# Side-chain requirements of a minibinder against the sigma factor SigW

The surface that the binder covers on SigW, an ECF RNA polymerase sigma factor from Bacillota, is largely helical, with hydrophobic side chains lying among charged residues and short stretches of loop. The binder is a helical miniprotein of 74 residues. None of its variants has been made or assayed, and all structures and effects on binding described here are computed predictions.

Target sequence: MFIYLNMIESEEDKSKFEQIYNTHKQTMFYVANRIIKDQYLAEDIVHQAFLKIIDNLNKINEINCHKTRSFIVIIVQNLSIDFYRKRKREDNISFNEVEFYVEDIKNNEGFMMNEIEEAILKLPINYLTVLKLKFSHGYSYSEIAEILDISEANVRQRISRGKKMLQQIIVREESLTYE

Starting binder sequence: NRRPLTPEERREIIESILGQYPPDSEEAREMIAHMRGVLENLSDDNLRILYRISQFGKRSLEMMYFFVNFLADQ

Predicted complex (target, then binder):
């Protein structure tokens, strides 16, 4: 933790970061390790995720709320998938589904994914990420561009394609059910 | 292609969707209130789609919130 605090100028922001770290560190590690299945790489991913959180600290107002949890989880998922894909190209490891996590899973023993949720998790991660930032967290195109370090034009294109893919999934499932 | 929903049918669908979620935290109450406002202004077609999504299995509050916002942007 101290290495992160040295990167933060204001005492207010240091206190905010400490709360984020203590509240979300274990969830971040769980999300990373579930994807990468390597403790040491998962620790590196969590470290990189905290660096991105420091760069975006002004966008976090409430430490333990839906918007903040989903923002943090998305950062970790995106980093984890990038490492997994890099490793897959090198190692012939089969890529299975990436689970869509929510913070409140403690009594979720009966929670079962249906066909739509499974199909959404199979979307390319760069499309799924922008869709979640836009529709789960309510970020603008410019905010998403800043969070992901890509151009606003790229964000608009990814949202457009992600929406089209998601709409096709929804229409297909509706048609199968209507039969 | 489908006939318009009556105001009563729309109300019944909205309460069926939202009734799945206990307002047991401030965050849950805020998300439910947001979804209610959006649902009341959705097109009949998009409201039908959300109703079908809600009937195919239990959805987390976060997942339904995503779908509601997604369809409102269509």
């Amino acid at each position: 933790m101290f290495i992160y605090l040295n990167m933060i100028e204001s005492e207010e922001d240091k206190s905010k970061f400490e709360q984020i770290y203590n509240t979300h560190k274990q969830t971040m590690f769980y999300v990373a390790n579930r994807i990468i299945k390597d403790q040491y790489l998962a620790e590196d991913i969590v470290h990189q995720a905290f660096l991105k959180i420091i760069d975006n600290l002004n966008k976090i107002n409430e430490i333990n709320c839906h918007k903040t949890r989903s923002f943090i989880v998305i950062i970790v998922q995106n980093l984890s998938i990038d490492f997994y894909r890099k490793r897959k190209r090198e190692d012939n490891i089969s890529f299975n589904e990436v689970e869509f996590y929510v913070e409140d899973i403690k009594n979720n023993e009966g929670f079962m994914m249906n066909e739509i949720e499974e199909a959404i998790l199979k979307l390319p991660i760069n499309y799924l990420t922008v869709l979640k930032l836009k529709f789960s967290h309510g970020y603008s195109y410019s905010e998403i561009a800043e969070i992901l370090d890509i151009s606003e034009a790229n964000v608009r294109q990814r949202i457009s394609r992600g929406k089209k893919m998601l709409q096709q999934i929804i229409v297909r499932e509706e048609s199968l059910t209507y039969e | 292609n489908r006939r318009p929903l009556t105001p009563e049918e729309r109300r019944e669908i909205i309460e069926s969707i939202l009734g799945q979620y206990p307002p047991d935290s401030e965050e849950a109450r805020e998300m439910i209130a947001h979804m209610r406002g959006v649902l009341e202004n959705l097109s009949d077609d998009n409201l039908r789609i959300l109703y079908r999504i809600s009937q195919f299995g239990k959805r987390s509050l976060e997942m339904m919130y995503f779908f509601v916002n997604f369809l409102a942007d269509q």

Each step introduces one or two mutations into the baseline, meaning the best design so far, and is judged against it.

## 1. E27N and Y65F

With E27N in helix 2 and Y65F in helix 4, the binder comes out about level with the baseline in the prediction. Binder Glu27 rests against target Cys65 and His66, hydrogen-bonds to the His66 backbone and forms a salt bridge with target Arg69, whereas asparagine only packs against that arginine. Phe65 meets target Ser136 as the tyrosine does, and binder Arg2 gains contact with target Tyr178. Neither the charge nor the hydroxyl appears essential in this combination, but the starting design remains the baseline.

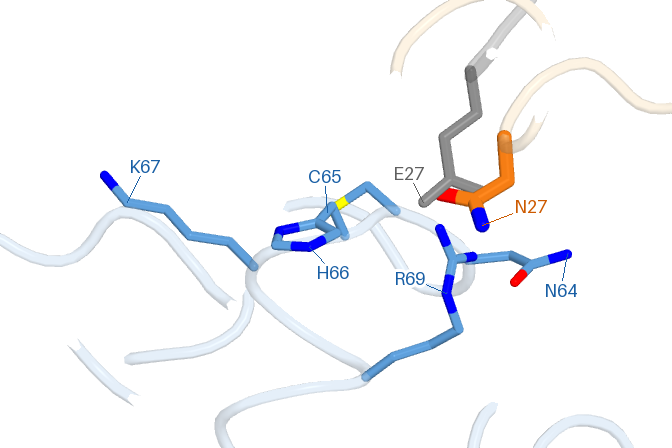
E27N beside target Cys65, His66 and Arg69, with the old side chain in gray, the new one in orange and target residues in blue. Dashes in these pictures mark polar contacts in a single prediction; a bond that most other predictions lack is treated as absent in the text.

## 2. F66Q

The helix 4 mutation F66Q is expected to give a much weaker binder. Binder Phe66 lies among target Leu131, Lys132, Phe135 and Leu166, and the glutamine variant cannot be placed reliably on the target. A polar amide probably suits this mostly hydrophobic patch poorly, since it must shed water with few hydrogen-bond partners to compensate. The baseline keeps Phe66.

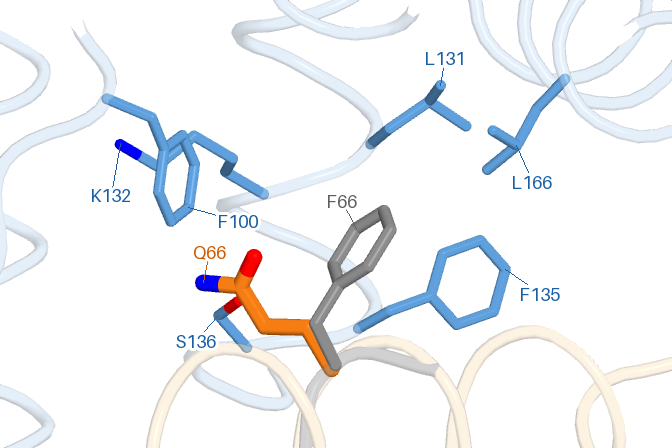
F66Q laid onto the earlier design's pose, among target Leu131, Lys132, Phe135 and Leu166.

## 3. D73V

D73V, near the end of helix 4, comes out behind in the prediction and is dropped. Binder Asp73 touches target Phe135 and forms a salt bridge with target Lys163. The variant has no dependable bound model, but valine cannot supply the charge pair, and its branched side chain is also less favorable in a helix.

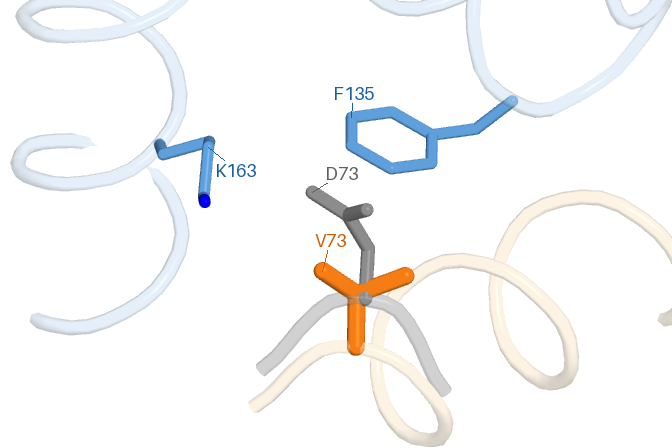
D73V with target Phe135 and Lys163.

## 4. N69G

A weaker binder is expected from N69G, also in helix 4, so the baseline stands. Binder Asn69 both packs against target Phe135 and hydrogen-bonds to its backbone. With glycine, the binding geometry is uncertain. Loss of these contacts is a plausible cause, and the flexibility of glycine may add to the cost.

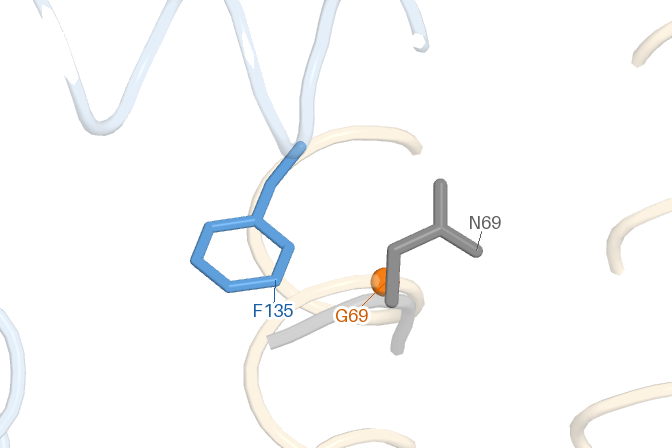
N69G next to target Phe135.

## 5. S60E and N69S

Together, S60E in the loop before helix 4 and N69S come out behind in the prediction, and neither is kept. Binder Ser60 only grazes target Phe111, while Asn69 holds the backbone of target Phe135. No convincing complex emerges for the variant. Serine may be too short to replace the asparagine, although its effect cannot be separated from that of the new glutamate.

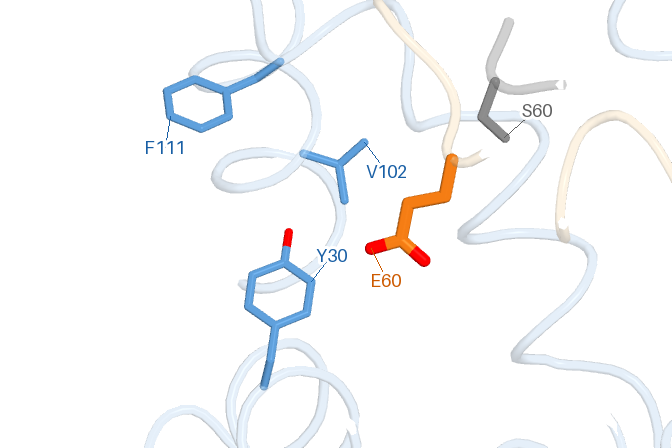
S60E with target Tyr30, Val102 and Phe111.

## 6. R52K and F70G

The variant carrying R52K in helix 3 and F70G in helix 4 falls far behind in the prediction and is discarded. Binder Arg52 has only marginal contact with target Glu174 and Tyr178, whereas Phe70 sits against target Phe135, Lys163, Leu166 and Ile170. The variant lacks a reliable pose. Removing the well-packed ring is a likelier cause than exchanging two positive residues, though neither mutation is examined alone.

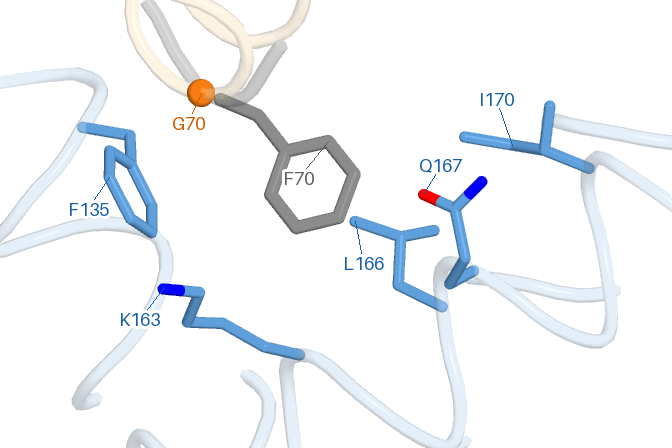
F70G laid onto the earlier design's pose, facing target Phe135, Lys163, Leu166 and Ile170.

## 7. D73M

D73M is expected to make a weaker binder, and Asp73 stays. Methionine is flexible and favors helices, yet it too leaves the binder's placement unresolved. Taken with valine, this suggests that the missing charge opposite target Lys163 matters more than helix preference.

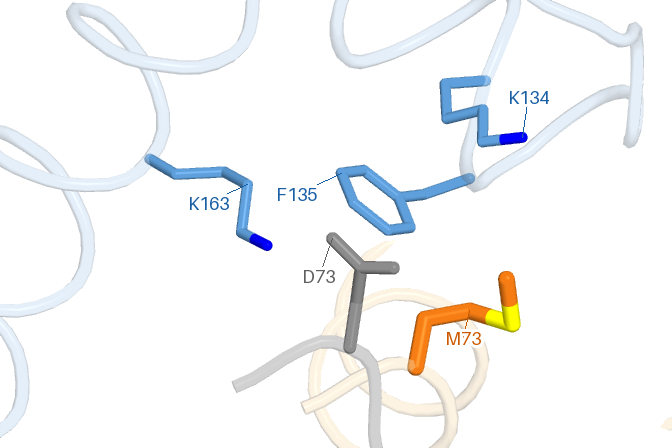
D73M near target Lys134, Phe135 and Lys163.

## 8. E27G and S60L

Combining E27G with S60L puts the design behind in the prediction, leaving the baseline unchanged. Glycine removes the side chain that reaches target Cys65, His66 and Arg69, and leucine adds hydrophobic bulk at a loop position that scarcely meets the target. Either could be responsible, and the modelled complex is too uncertain to distinguish them.

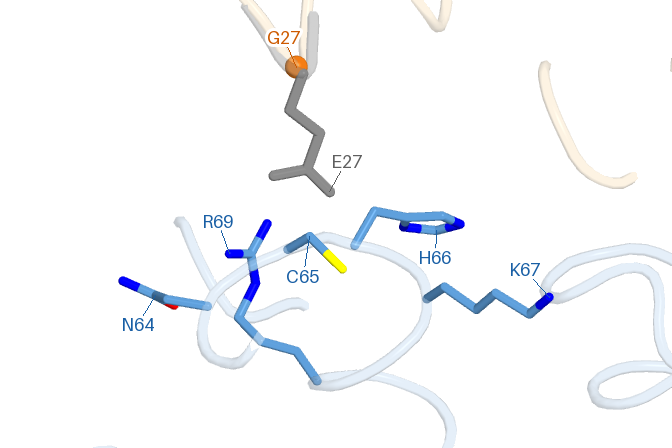
E27G laid onto the earlier design's pose, beside target Cys65, His66 and Arg69.

## 9. E27S and I53A

E27S with the helix 3 mutation I53A is expected to be a weaker binder and is set aside. Its new contacts cannot be assigned with confidence. Serine has less reach toward target Arg69 than glutamate or asparagine. Binder Ile53 merely brushes target Ile116, but shortening it might also loosen the binder's own packing, so the cause remains open.

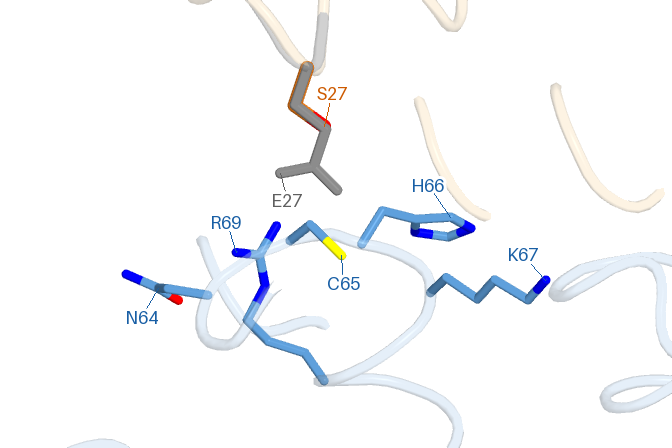
E27S laid onto the earlier design's pose, with target Cys65, His66 and Arg69.

## 10. F67L

F67L, in helix 4, comes out ahead in the prediction and becomes the baseline. Binder Phe67 packs against target Ile116 and Ile120, while leucine only lightly touches Ile120. Elsewhere, binder Arg59 gains a hydrogen bond to the backbone of target Met113. The reduced local contact does not itself explain the gain, but a smaller hydrophobic side chain may let the neighboring loop settle more favorably.

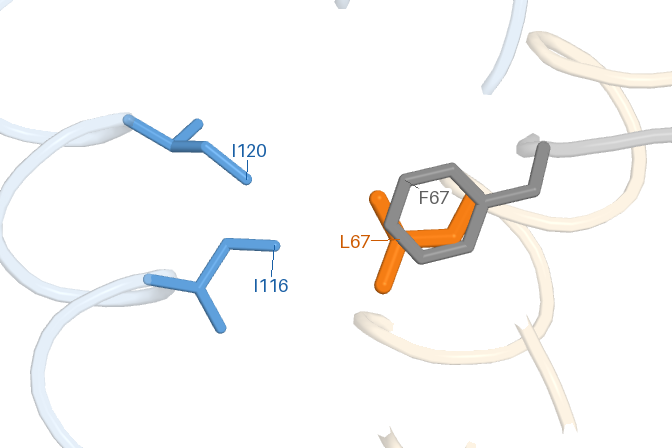
F67L opposite target Ile116 and Ile120.

## 11. R59P

A much stronger binder is expected from R59P, in the loop between helices 3 and 4. The arginine's hydrogen bond to target Met113 gives way to proline packing against target Asn114. Binder Ile53 gains a backbone hydrogen bond to that asparagine and contact with target Ile170, and binder Arg52 now rests on target Glu174. Binder Ile49 and Phe56 lose their contacts with target Glu174 and Met113, respectively.

Proline restricts the backbone, and it may hold the loop in a shape that seats helix 3 better. The baseline now carries R59P and F67L.

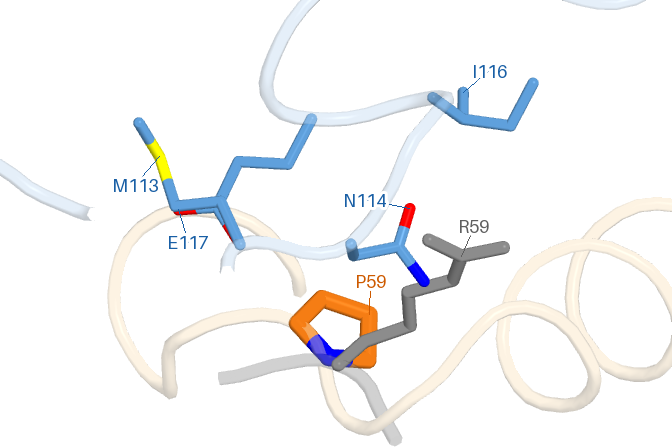
R59P with target Met113, Asn114, Ile116 and Glu117.

## 12. K58Y

At the adjacent loop position, K58Y comes out far behind in the prediction and is not retained. Binder Lys58 only skims target Asn114 and Glu117. Tyrosine packs against target Met113, but the backbones of binder Ile53 and Gly57 lose their hydrogen bonds to target Asn114, and Ile53 leaves target Ile170. The ring seems to gain its contact at the expense of a more valuable loop arrangement.

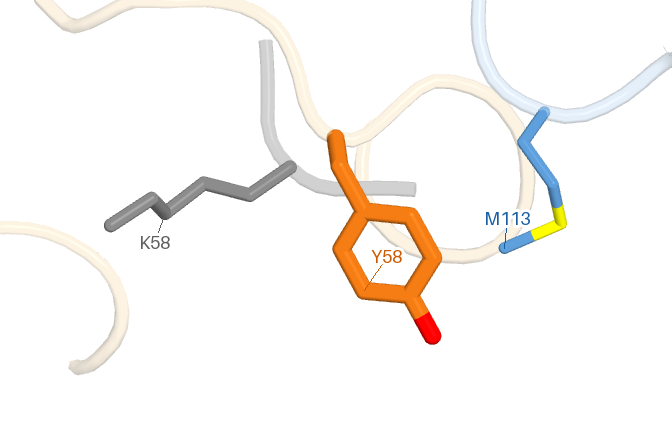
K58Y beside target Met113, with the old binder laid onto the new pose.

## 13. N69L and D73E

The helix 4 pair N69L and D73E is expected to yield a much weaker binder, so the baseline holds. Both new side chains still touch target Phe135, but the hydrogen bond to its backbone and the salt bridge to target Lys163 disappear. The pose shifts: binder Ile53 and Pro59 release target Asn114, which instead bonds to the backbone of binder Lys58, and Ile53 also loses target Ile170. Keeping a negative charge thus does not guarantee the salt bridge, although the loss cannot be assigned to one mutation.

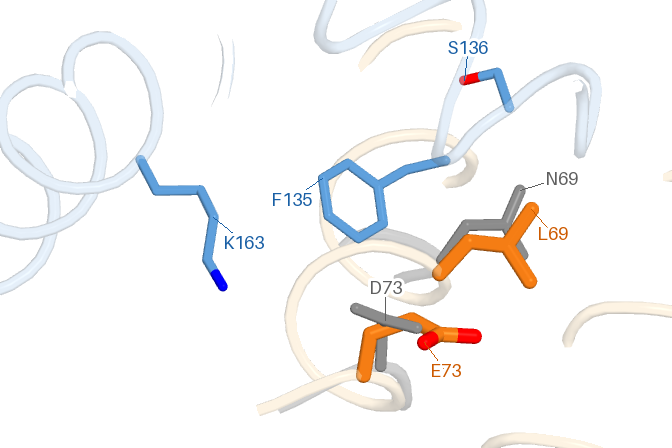
N69L and D73E with target Phe135, Ser136 and Lys163.

## 14. M63Y

M63Y, early in helix 4, lands far behind in the prediction and is dropped. In the current baseline, binder Met63 lies against target Glu117, Ile120 and Leu121. Tyrosine keeps the first two but exchanges Leu121 for target Lys132, to which it also hydrogen-bonds. Binder Glu27 gains a salt bridge with target Arg69, while binder Ile53 and Leu67 lose their packing on target Ile170 and Ile120. The rigid ring probably disturbs a hydrophobic fit that the new polar contacts cannot replace.

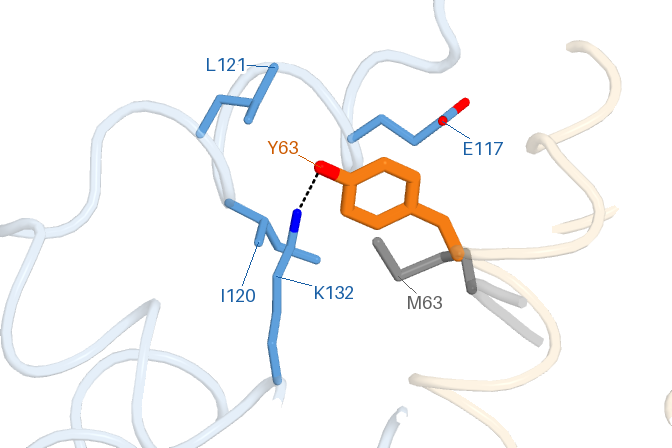
M63Y among target Glu117, Ile120, Leu121 and Lys132.

## 15. Q74Y

With Q74Y at its C-terminus, the design is expected to be a weaker binder, and Gln74 remains. The glutamine hardly reaches target Lys163 and Gln167, whereas tyrosine packs against Gln167. However, binder Ile53 and Pro59 lose their hold on target Asn114, and Ile53 parts from target Ile170. Added bulk at one end of helix 4 may therefore disturb the seating near the other.

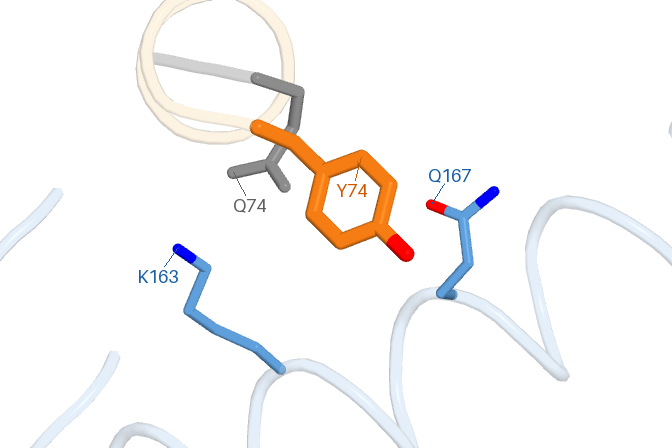
Q74Y near target Lys163 and Gln167.

## 16. D73W

D73W comes out behind in the prediction and is not carried forward. Tryptophan spreads over target Lys134, Phe135 and Lys163, and binder Arg52 gains contact with target Tyr178, but the salt bridge is gone. As with valine and methionine, a hydrophobic side chain appears to be an inadequate substitute for the aspartate's charge pair.

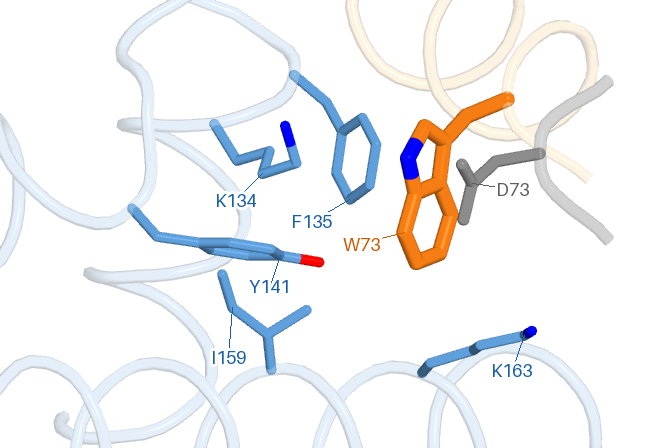
D73W with target Lys134, Phe135, Tyr141, Ile159 and Lys163.

## 17. F56K and F66L

F56K in helix 3 and F66L in helix 4 are together expected to give a stronger binder, and both enter the baseline. Binder Phe56 packs against target Ile116 and Glu173. Lysine keeps the Ile116 contact and adds a salt bridge to target Glu115, which suits its combination of hydrocarbon stem and charged tip. Binder Leu66 retains only target Lys132 from the phenylalanine's partners but, unlike glutamine in step 2, remains hydrophobic. The salt bridge may drive the gain, although the individual contributions are unresolved.

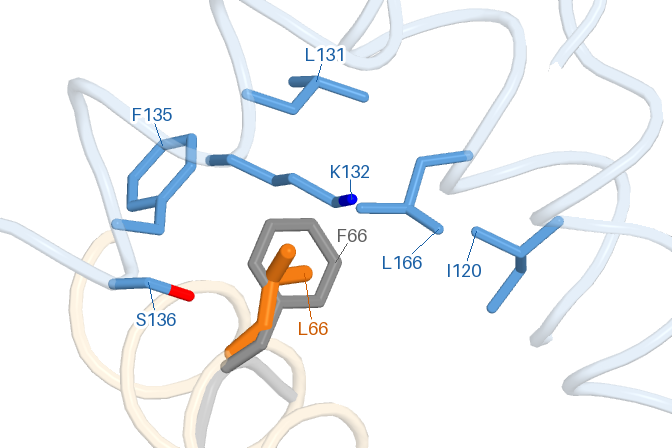
F66L among target Leu131, Lys132, Phe135 and Leu166.

## 18. G57Q and N69M

The loop mutation G57Q, paired with N69M, comes out behind in the prediction, and neither is adopted. Gln57 preserves the glycine's backbone bond to target Asn114, packs against target Glu115 and Ile116, and hydrogen-bonds to their backbones and to target Glu173. Met69 touches target Phe135 without bonding to its backbone.

The pose shifts, bringing binder Leu67 against target Ile116 and Ile170, while binder Glu27, Ile49 and Arg52 lose contacts with target Lys67, Ile170 and Glu174, respectively. The missing asparagine would be consistent with the other variants at position 69, but replacing a loop glycine could also impose strain.

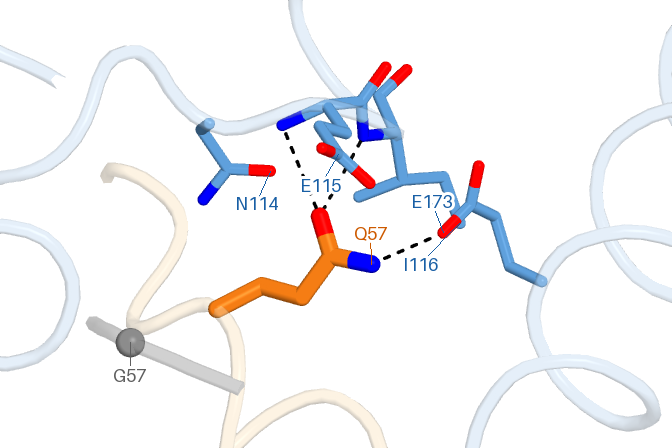
G57Q with target Asn114, Glu115, Ile116 and Glu173, with the old binder laid onto the new pose.

## The highest-ranked design

The best design in the series is that of step 17, which carries F56K, R59P, F66L and F67L. It comes out far ahead of the starting design in the prediction, and its interface is modelled with confidence.

Final binder sequence: NRRPLTPEERREIIESILGQYPPDSEEAREMIAHMRGVLENLSDDNLRILYRISQKGKPSLEMMYLLVNFLADQ

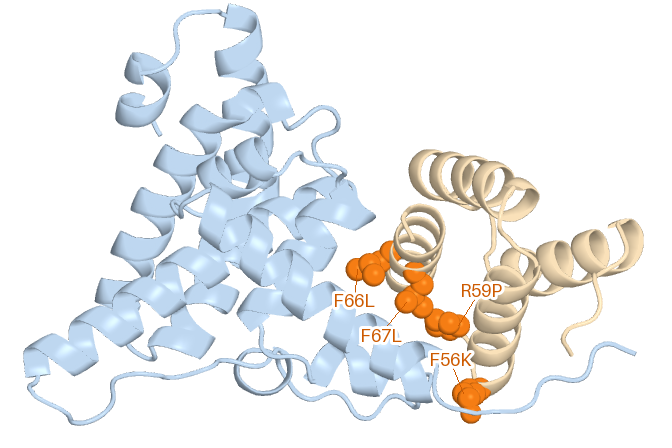
The whole final complex, with the target in pale blue, the binder in pale orange and side chains that differ from the start as orange spheres.

## What SigW wants from a binder

The predictions favor a helix 4 that combines hydrophobic packing with well-placed polar groups. Binder Phe70 covers target Phe135, Leu166 and Ile170, and flexible Met63 fits against target Ile120 and Leu121. Leucine is preferred to phenylalanine at binder position 67, while position 66 accommodates either but fares poorly with glutamine. Binder Asn69 bonds to the backbone of target Phe135, and Asp73 pairs with target Lys163. Every variant that replaces either of these two polar residues, alone or in combination, is predicted to bind more weakly.

Helix 3 and the following loop supply a second region of contact. Here the predictions favor proline at binder position 59, backbone hydrogen bonds from Ile53 and Gly57 to target Asn114, and Ile53 packing against target Ile170. Lysine at position 56, opposite target Glu115, is favored at least in company with Leu66.

They disfavor tyrosine at binder positions 58, 63 and 74, and tryptophan at 73. Each of these rings makes new local contacts while established ones are lost, so an added contact is best judged by whether the interactions around target Asn114, Phe135 and Lys163, and the hydrophobic packing between them, survive it.